The binder covers a mixed surface on a YlxR domain-containing protein from Actinomycetes. A loop rich in small and nonpolar side chains forms the middle of the site, flanked by strands and helices that supply both hydrophobic and charged groups. The binder is a helical minibinder of 84 residues.

Target sequence, which may be one domain of the protein: MESVRTCVGCRSRAPRLSLLRVVVRNSELVVDPSAAFPGRGAWLHPVDGCLDLALKRRAFGRALRVDGTLDPTALRAYYENRLKNQ

Starting binder sequence: QNYYDYENTYITFMNFVLTASKMSKKEKKELRKILNKFKKTGDAKLLEKTEKLYEKYAKKAGDKELLRDAKRLKKLKEKFVANQ

Structure prediction before any mutation:
Amino acid sequence: MESVRTCVGCRSRAPRLSLLRVVVRNSELVVDPSAAFPGRGAWLHPVDGCLDLALKRRAFGRALRVDGTLDPTALRAYYENRLKNQ
Amino acid sequence: QNYYDYENTYITFMNFVLTASKMSKKEKKELRKILNKFKKTGDAKLLEKTEKLYEKYAKKAGDKELLRDAKRLKKLKEKFVANQ
């Protein structure tokens, strides 16, 4: 059976395999493409628009159940490098 | 050749290394160098070397969470090798 998740950026439901898993590690947002990290994940379309919306809305804190400031540097670098070179 | 398996494995390993807060900067730099060679070559022996060094440094740190991460990286390496 195919599972679906809600993109934390645009709030649309999509197949889990079409979304990137994002986790928190030491207050940093990192992608988890191999689904190897433990804990809660947030799901995000692999497009800049959804990343920007999620950061603007501070959606990661709610989705990941963490308080405080989350560092998006590694996550932005992933979007900038991987998706820009497509 | 499975390009997505290479890149996804590289990115996941790199994120474990970058977030290994109990490892020294020198240890993380060594792991990053080996992982960058893995990215360029796809050589599974470099991934195995990275995983074993990560485990060595996790044992040196004596950190439970880092040791659990080393086990996760071992499983990921085994999955990558099995799909060659």

All structures and outcomes here reflect a computational prediction of the interface, and none was measured in a laboratory. Each round makes one or more substitutions in the best design so far, called the incumbent, and is compared with it.

## Round 1: Leu18→Arg

Leu18, in the binder's first helix, has no steady contact with the target. Replacing it with arginine is predicted to boost binding, and the variant becomes the incumbent. Arg18 forms a salt bridge with target Glu28 and rests against target Ala74. The charge pair may help, or this position may simply suit a polar side chain better than leucine.

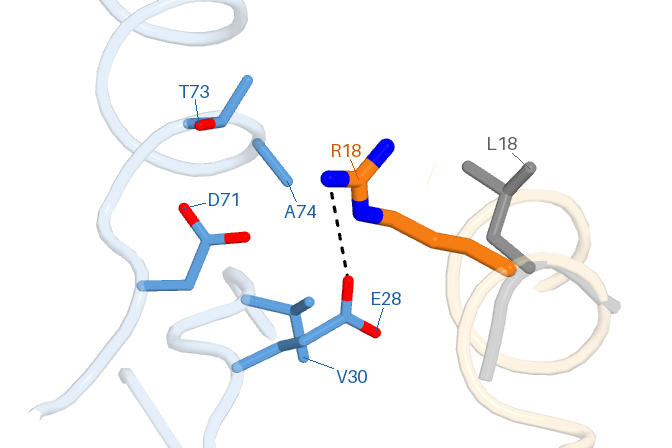
Leu18→Arg, with the old side chain in gray, the new one in orange, and target residues including Glu28 and Ala74 in blue. The close-ups each come from a single predicted structure, whose polar contacts are dashed; the text goes by what most predictions agree on, which may be fewer bonds.

## Round 2: Thr19→Asn

Binder Thr19, next along the helix, lies against target Arg25 and makes a backbone hydrogen bond to target Asn26. The asparagine variant is expected to be a much weaker binder and is dropped. It cannot be placed reliably on the target. Asparagine lacks threonine's methyl group and branched shape, which may be needed for a close fit here.

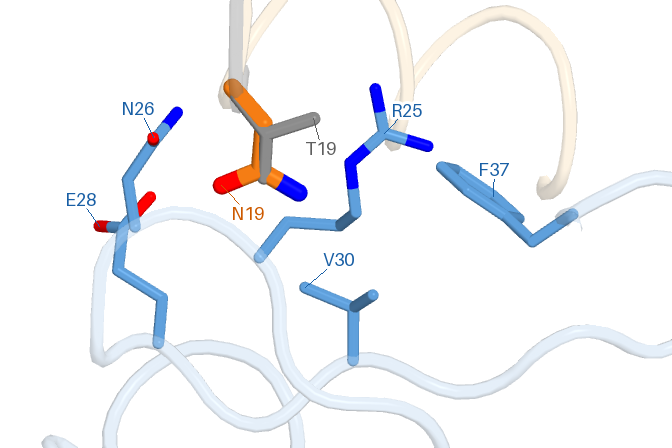
Thr19→Asn, overlaid on the incumbent's pose near target Arg25, Asn26 and Val30.

## Round 3: Ser21→Pro

Proline replaces Ser21, a binder loop residue that only grazes target Asn26. Predicted binding is essentially unchanged, so serine stays. Pro21 makes no lasting contact, while binder Thr19 now meets target Glu28 and binder Arg18 loses its salt bridge to that residue. These shifts may offset each other, or neither may matter much.

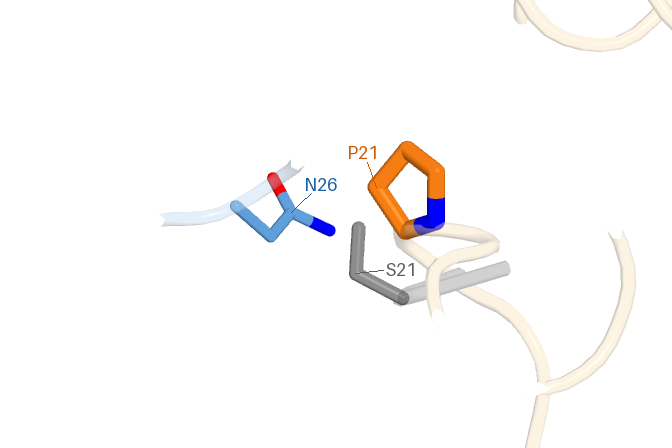
Ser21→Pro beside target Asn26.

## Round 4: Met23→Leu

Met23 sits in a binder loop without steadily touching the target. With leucine there, the design is expected to be a stronger binder, and it takes over as incumbent. Leu23 does not engage the target either, and binder Arg18 loses its contact with target Ala74. The contacts do not explain the gain, though an effect on the binder's own fold is possible.

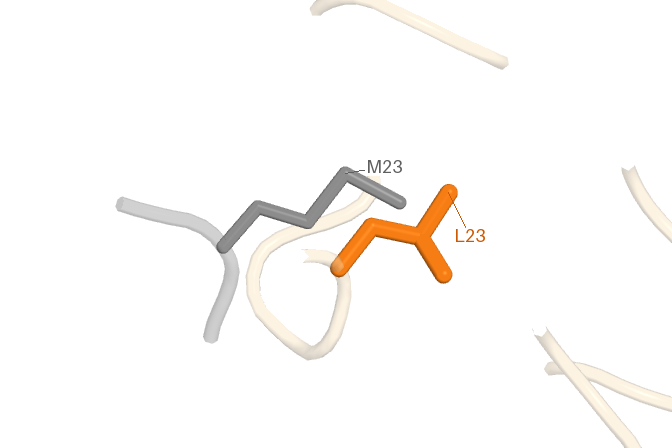
Met23→Leu, with no target residue close enough to draw.

## Round 5: Phe16→Tyr + Arg18→Pro + Leu76→Ile

In the binder's first helix, Phe16 lies against target Ala36 and Phe37, and Arg18 pairs with target Glu28. In its fourth helix, Leu76 touches target Ser34. Together, the three substitutions are predicted to diminish binding sharply, and none is kept. No dependable bound arrangement emerges. Proline may disrupt the helix, but this round cannot assign the loss to any one substitution.

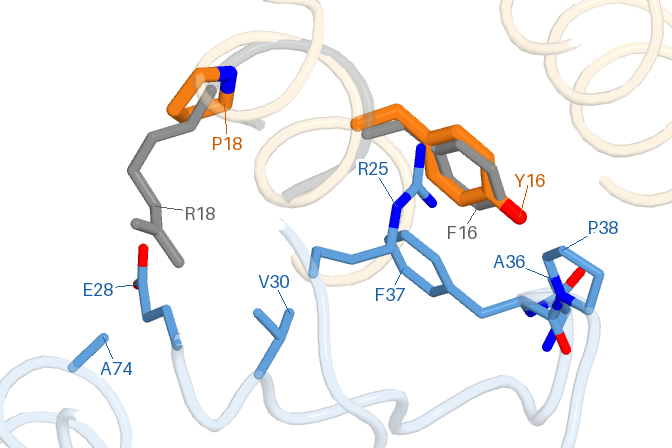
Phe16→Tyr + Arg18→Pro, overlaid on the incumbent's pose near target Glu28, Ala36 and Phe37.

## Round 6: Phe16→Lys

Lysine takes the place of binder Phe16, whose ring contacts target Ala36 and Phe37. The result is expected to be a far weaker binder, so the incumbent stands. The variant's position on the target is uncertain. A flexible, charged chain probably substitutes poorly for a ring on this nonpolar patch, especially with the positive target Arg25 nearby.

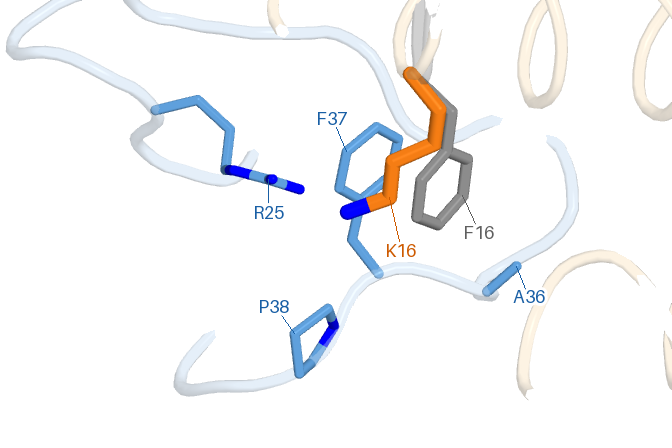
Phe16→Lys, overlaid on the incumbent's pose with target Arg25, Ala36, Phe37 and Pro38.

## Round 7: Arg18→Asn

Binder Arg18, the salt-bridge partner of target Glu28, becomes a shorter, neutral asparagine. This is predicted to leave binding about the same, and arginine is retained. Asn18 has no steady contact. Elsewhere, binder Thr19 gains a hydrogen bond to target Arg25, and binder Asn15 loses its packing against target Val30. The salt bridge appears dispensable, so the gain in round 1 may owe more to exchanging leucine for a polar residue.

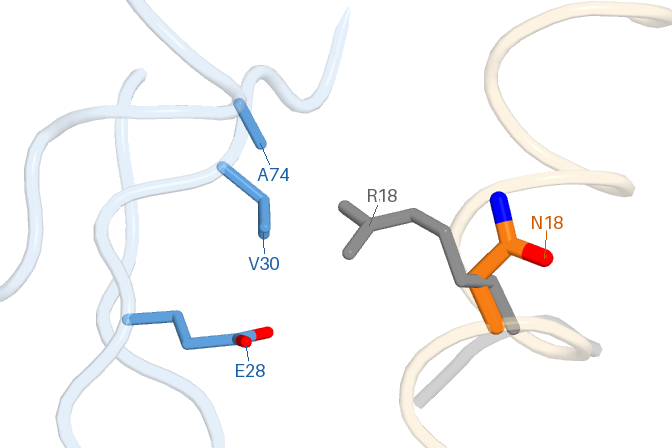
Arg18→Asn near target Glu28, Val30 and Ala74.

## Round 8: Phe16→Tyr

This substitution adds a hydroxyl to binder Phe16, the ring resting on target Ala36 and Phe37. It is predicted to diminish binding greatly and is not adopted. Tyr16 keeps both contacts and hydrogen-bonds to the backbone of target Ala36. Binder Thr12 also reaches target Phe37, and binder Thr19 hydrogen-bonds to target Arg25. These additions do not account for the loss, although partly burying a hydroxyl may cost more than its bond repays. Tyrosine alone could thus have sufficed for the outcome of round 5.

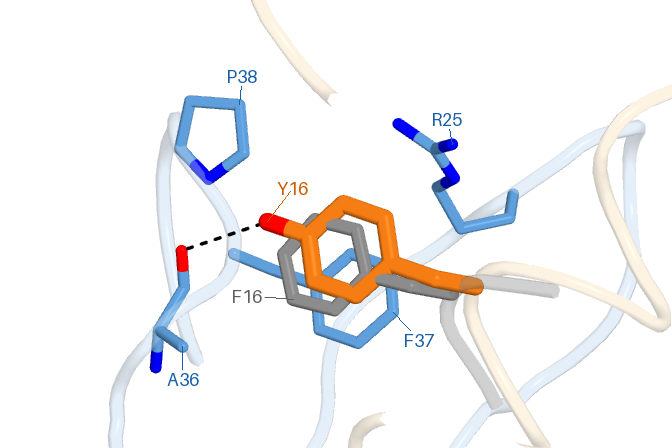
Phe16→Tyr among target Arg25, Ala36, Phe37 and Pro38.

## Round 9: Tyr4→Met

In the incumbent, Tyr4 of the binder's N-terminal loop leans on target Ser34. Methionine here is expected to make a weaker binder, and tyrosine stays. Met4 has no stable contact, and the neighbouring binder Tyr3 loses its hydrogen bonds to target Arg16 and Ser34 and its packing against target Leu17. Methionine may loosen this end of the binder without supplying an interaction in return.

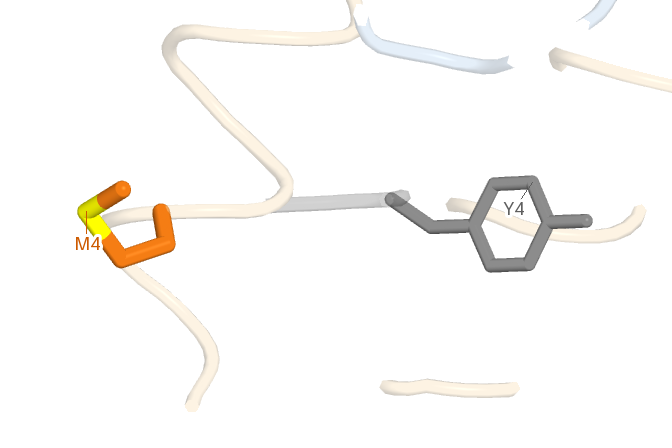
Tyr4→Met, with the incumbent laid onto the variant's pose and no target residue near enough to draw.

## Round 10: Asp69→Gln

Asp69, in the binder's fourth helix, forms a salt bridge with target Arg25. Changing it to glutamine is predicted to diminish binding severely, so aspartate remains. The prediction yields no trustworthy complex. Losing the negative charge and lengthening the side chain could both disturb the pairing that ties this helix to the target.

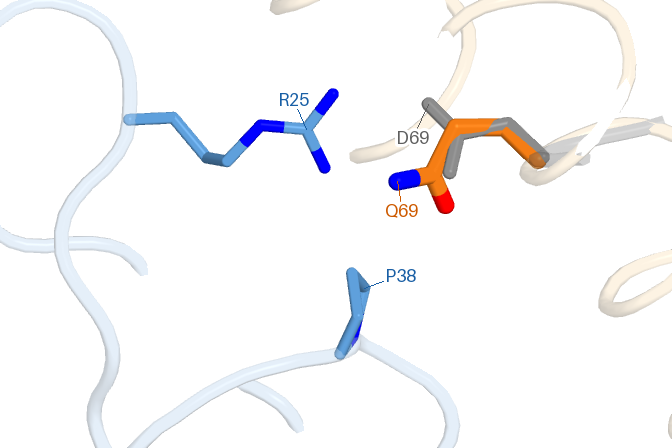
Asp69→Gln, overlaid on the incumbent's pose beside target Arg25 and Pro38.

## Round 11: Asn15→Asp

Binder Asn15, in the first helix, sits against target Val30 and Phe37 and hydrogen-bonds to the backbone of target Val31. The aspartate variant is expected to be a much weaker binder and is set aside. Its binding mode is unresolved. Aspartate has nearly the same shape, but it probably cannot replace the amide as a hydrogen-bond donor, and it would put a charge among nonpolar groups.

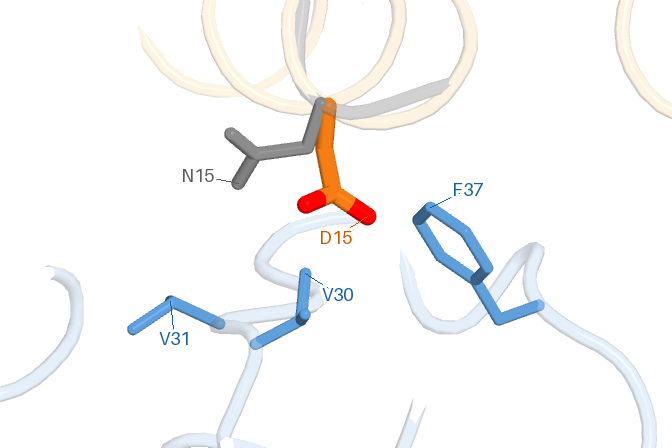
Asn15→Asp, overlaid on the incumbent's pose with target Val30, Val31 and Phe37.

## Round 12: Tyr3→His

Tyr3, in the binder's N-terminal loop, spreads across target Arg16, Leu17, Ser34 and Ala35. It also hydrogen-bonds to that arginine and, through its backbone, to the serine. Histidine is predicted to diminish binding by a wide margin, and the incumbent is unchanged. His3 holds none of these contacts steadily, which suggests that its smaller, more polar ring cannot span the patch.

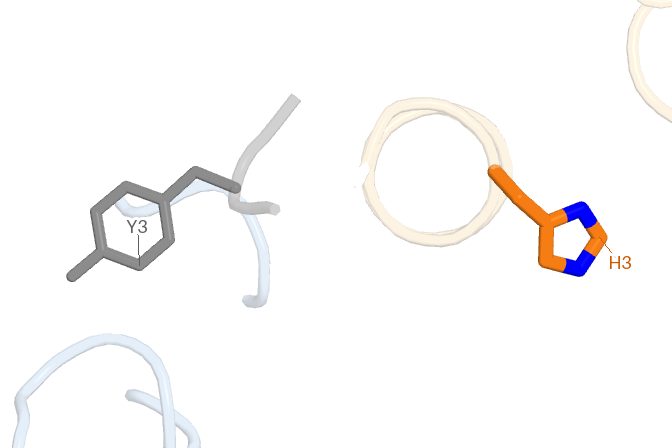
Tyr3→His, with the incumbent laid onto the variant's pose and no target residue within drawing range.

## Round 13: Glu27→Gln + Glu65→Gln + Arg72→Ala

Binder Glu27, in the second helix, and Glu65, in the fourth, have no steady target contacts. Binder Arg72, also in the fourth, touches target Pro38. The triple variant is expected to be a stronger binder, and all three substitutions are carried forward.

Gln27 remains out of contact, Gln65 settles against target Arg25, and Ala72 still meets target Pro38. Binder Phe16 now reaches that proline too, binder Thr19 contacts target Val30, and binder Tyr3 hydrogen-bonds to the backbone of target Arg16. Removing the bulky arginine may let the binder sit closer, but no single substitution can be credited.

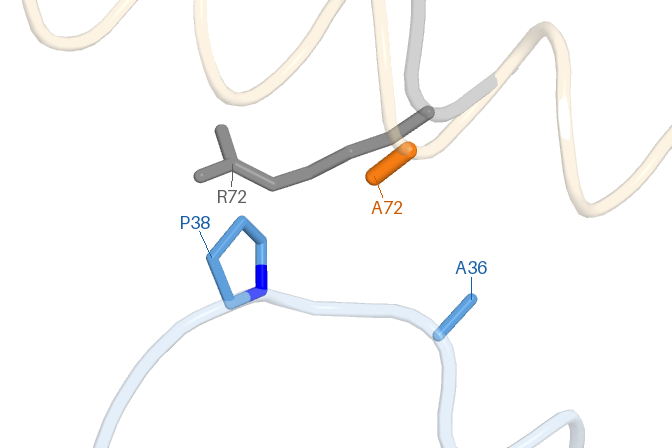
Arg72→Ala next to target Ala36 and Pro38.

## Round 14: Phe16→Leu + Asp69→Glu + Ala72→Met

Binder Phe16 now covers target Ala36, Phe37 and Pro38, binder Asp69 pairs with target Arg25, and binder Ala72 touches target Pro38. Substituting all three is predicted to diminish binding steeply, and the set is discarded. Leu16 retains only target Phe37, Glu69 keeps the salt bridge, and Met72 shifts to target Ala36 and Phe37. Binder Thr12 gains a contact with target Phe37, but binder Asn15, Thr19 and Gln65 all lose packing. The altered side-chain sizes may reseat both helices, although their separate effects are unknown.

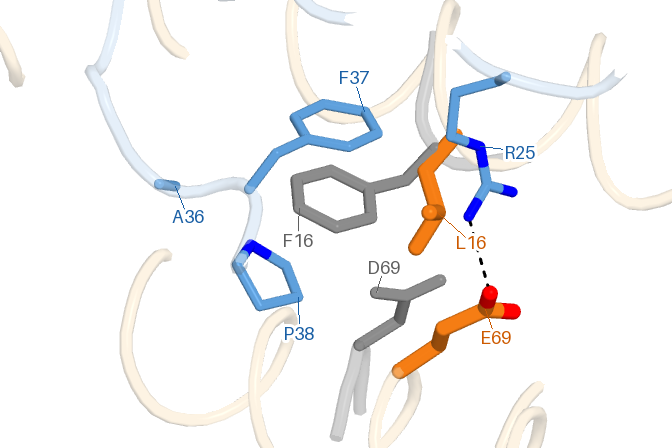
Phe16→Leu + Asp69→Glu with target Arg25, Ala36, Phe37 and Pro38.

## Round 15: Arg18→Asn + Ser21→Gly + Arg68→Tyr

Binder Arg18 pairs with target Glu28, while binder Ser21 and Arg68 (fourth helix) merely brush target Asn26 and Pro38, respectively. The combination is expected to give a weaker binder and is not kept. Asn18 loses the salt bridge, and Gly21 and Tyr68 remain marginal. Binder Tyr3 gives up its bond to the backbone of target Arg16, and binder Gln65 leaves target Arg25. Arg18→Asn was neutral in an earlier incumbent, so the other substitutions or the combination may be responsible.

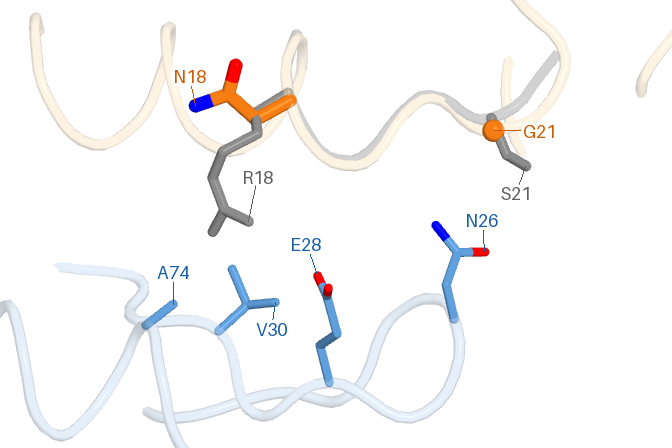
Arg18→Asn + Ser21→Gly near target Asn26, Glu28, Val30 and Ala74.

## Round 16: Tyr4→Glu

Glutamate replaces binder Tyr4, which in this incumbent only skims target Ser34. The variant is expected to bind about equally well, and tyrosine is retained. Glu4 forms a salt bridge with target Arg82, while binder Tyr3 loses its hydrogen bonds to target Arg16 and Ser34 and its contact with target Leu17. The new charge pair may provide the compensation that methionine lacked.

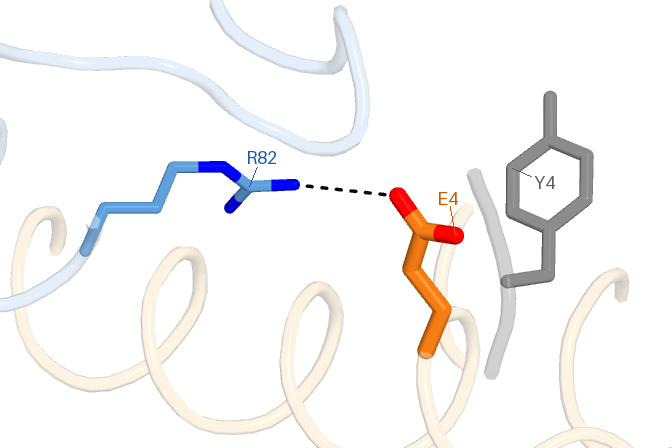
Tyr4→Glu beside target Arg82, with the incumbent laid onto the variant's pose.

## The best design and what the predictions favor

The best design is the incumbent from round 13, carrying Leu18→Arg + Met23→Leu + Glu27→Gln + Glu65→Gln + Arg72→Ala. It is expected to be a much stronger binder than the starting design, and its interface is predicted with confidence.

Final binder sequence: QNYYDYENTYITFMNFVRTASKLSKKQKKELRKILNKFKKTGDAKLLEKTEKLYEKYAKKAGDKQLLRDAKALKKLKEKFVANQ

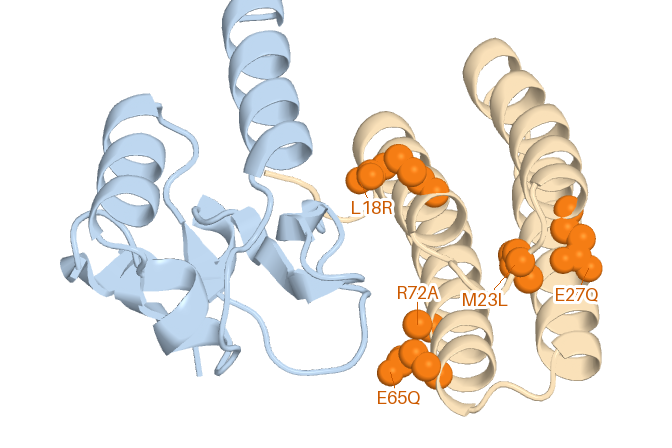
The final complex, with the target in pale blue, the binder in pale orange, and side chains that differ from the start as orange spheres.

The predictions favor a binder whose first helix lies along the target loop from Pro33 to Pro38. In that helix, position 15 calls for a neutral amide that bonds to the backbone of target Val31, position 16 for a plain phenyl ring over target Ala36, Phe37 and Pro38, and position 19 for threonine against target Arg25 and Val30. Binder Asn8, Ile11, Thr12 and Leu76 add contacts around target Pro33 and Ser34, but none is tested alone. Beyond the first helix, the favored anchors are binder Tyr3, across target Leu17, Ser34 and Ala35, and binder Asp69, paired with target Arg25.

The binder's edges allow more freedom: position 18 accepts arginine or asparagine, position 21 serine or proline, and position 4 tyrosine or glutamate. Leucine is preferred to methionine at 23, while Gln27, Gln65 and Ala72 are supported only as a set. The predictions argue against lysine or tyrosine at 16, an acid at 15, asparagine at 19, histidine at 3, methionine at 4 and glutamine at 69. They also caution against judging a substitution by its added contacts alone, since tyrosine at 16 gains a hydrogen bond yet is predicted to bind far more weakly.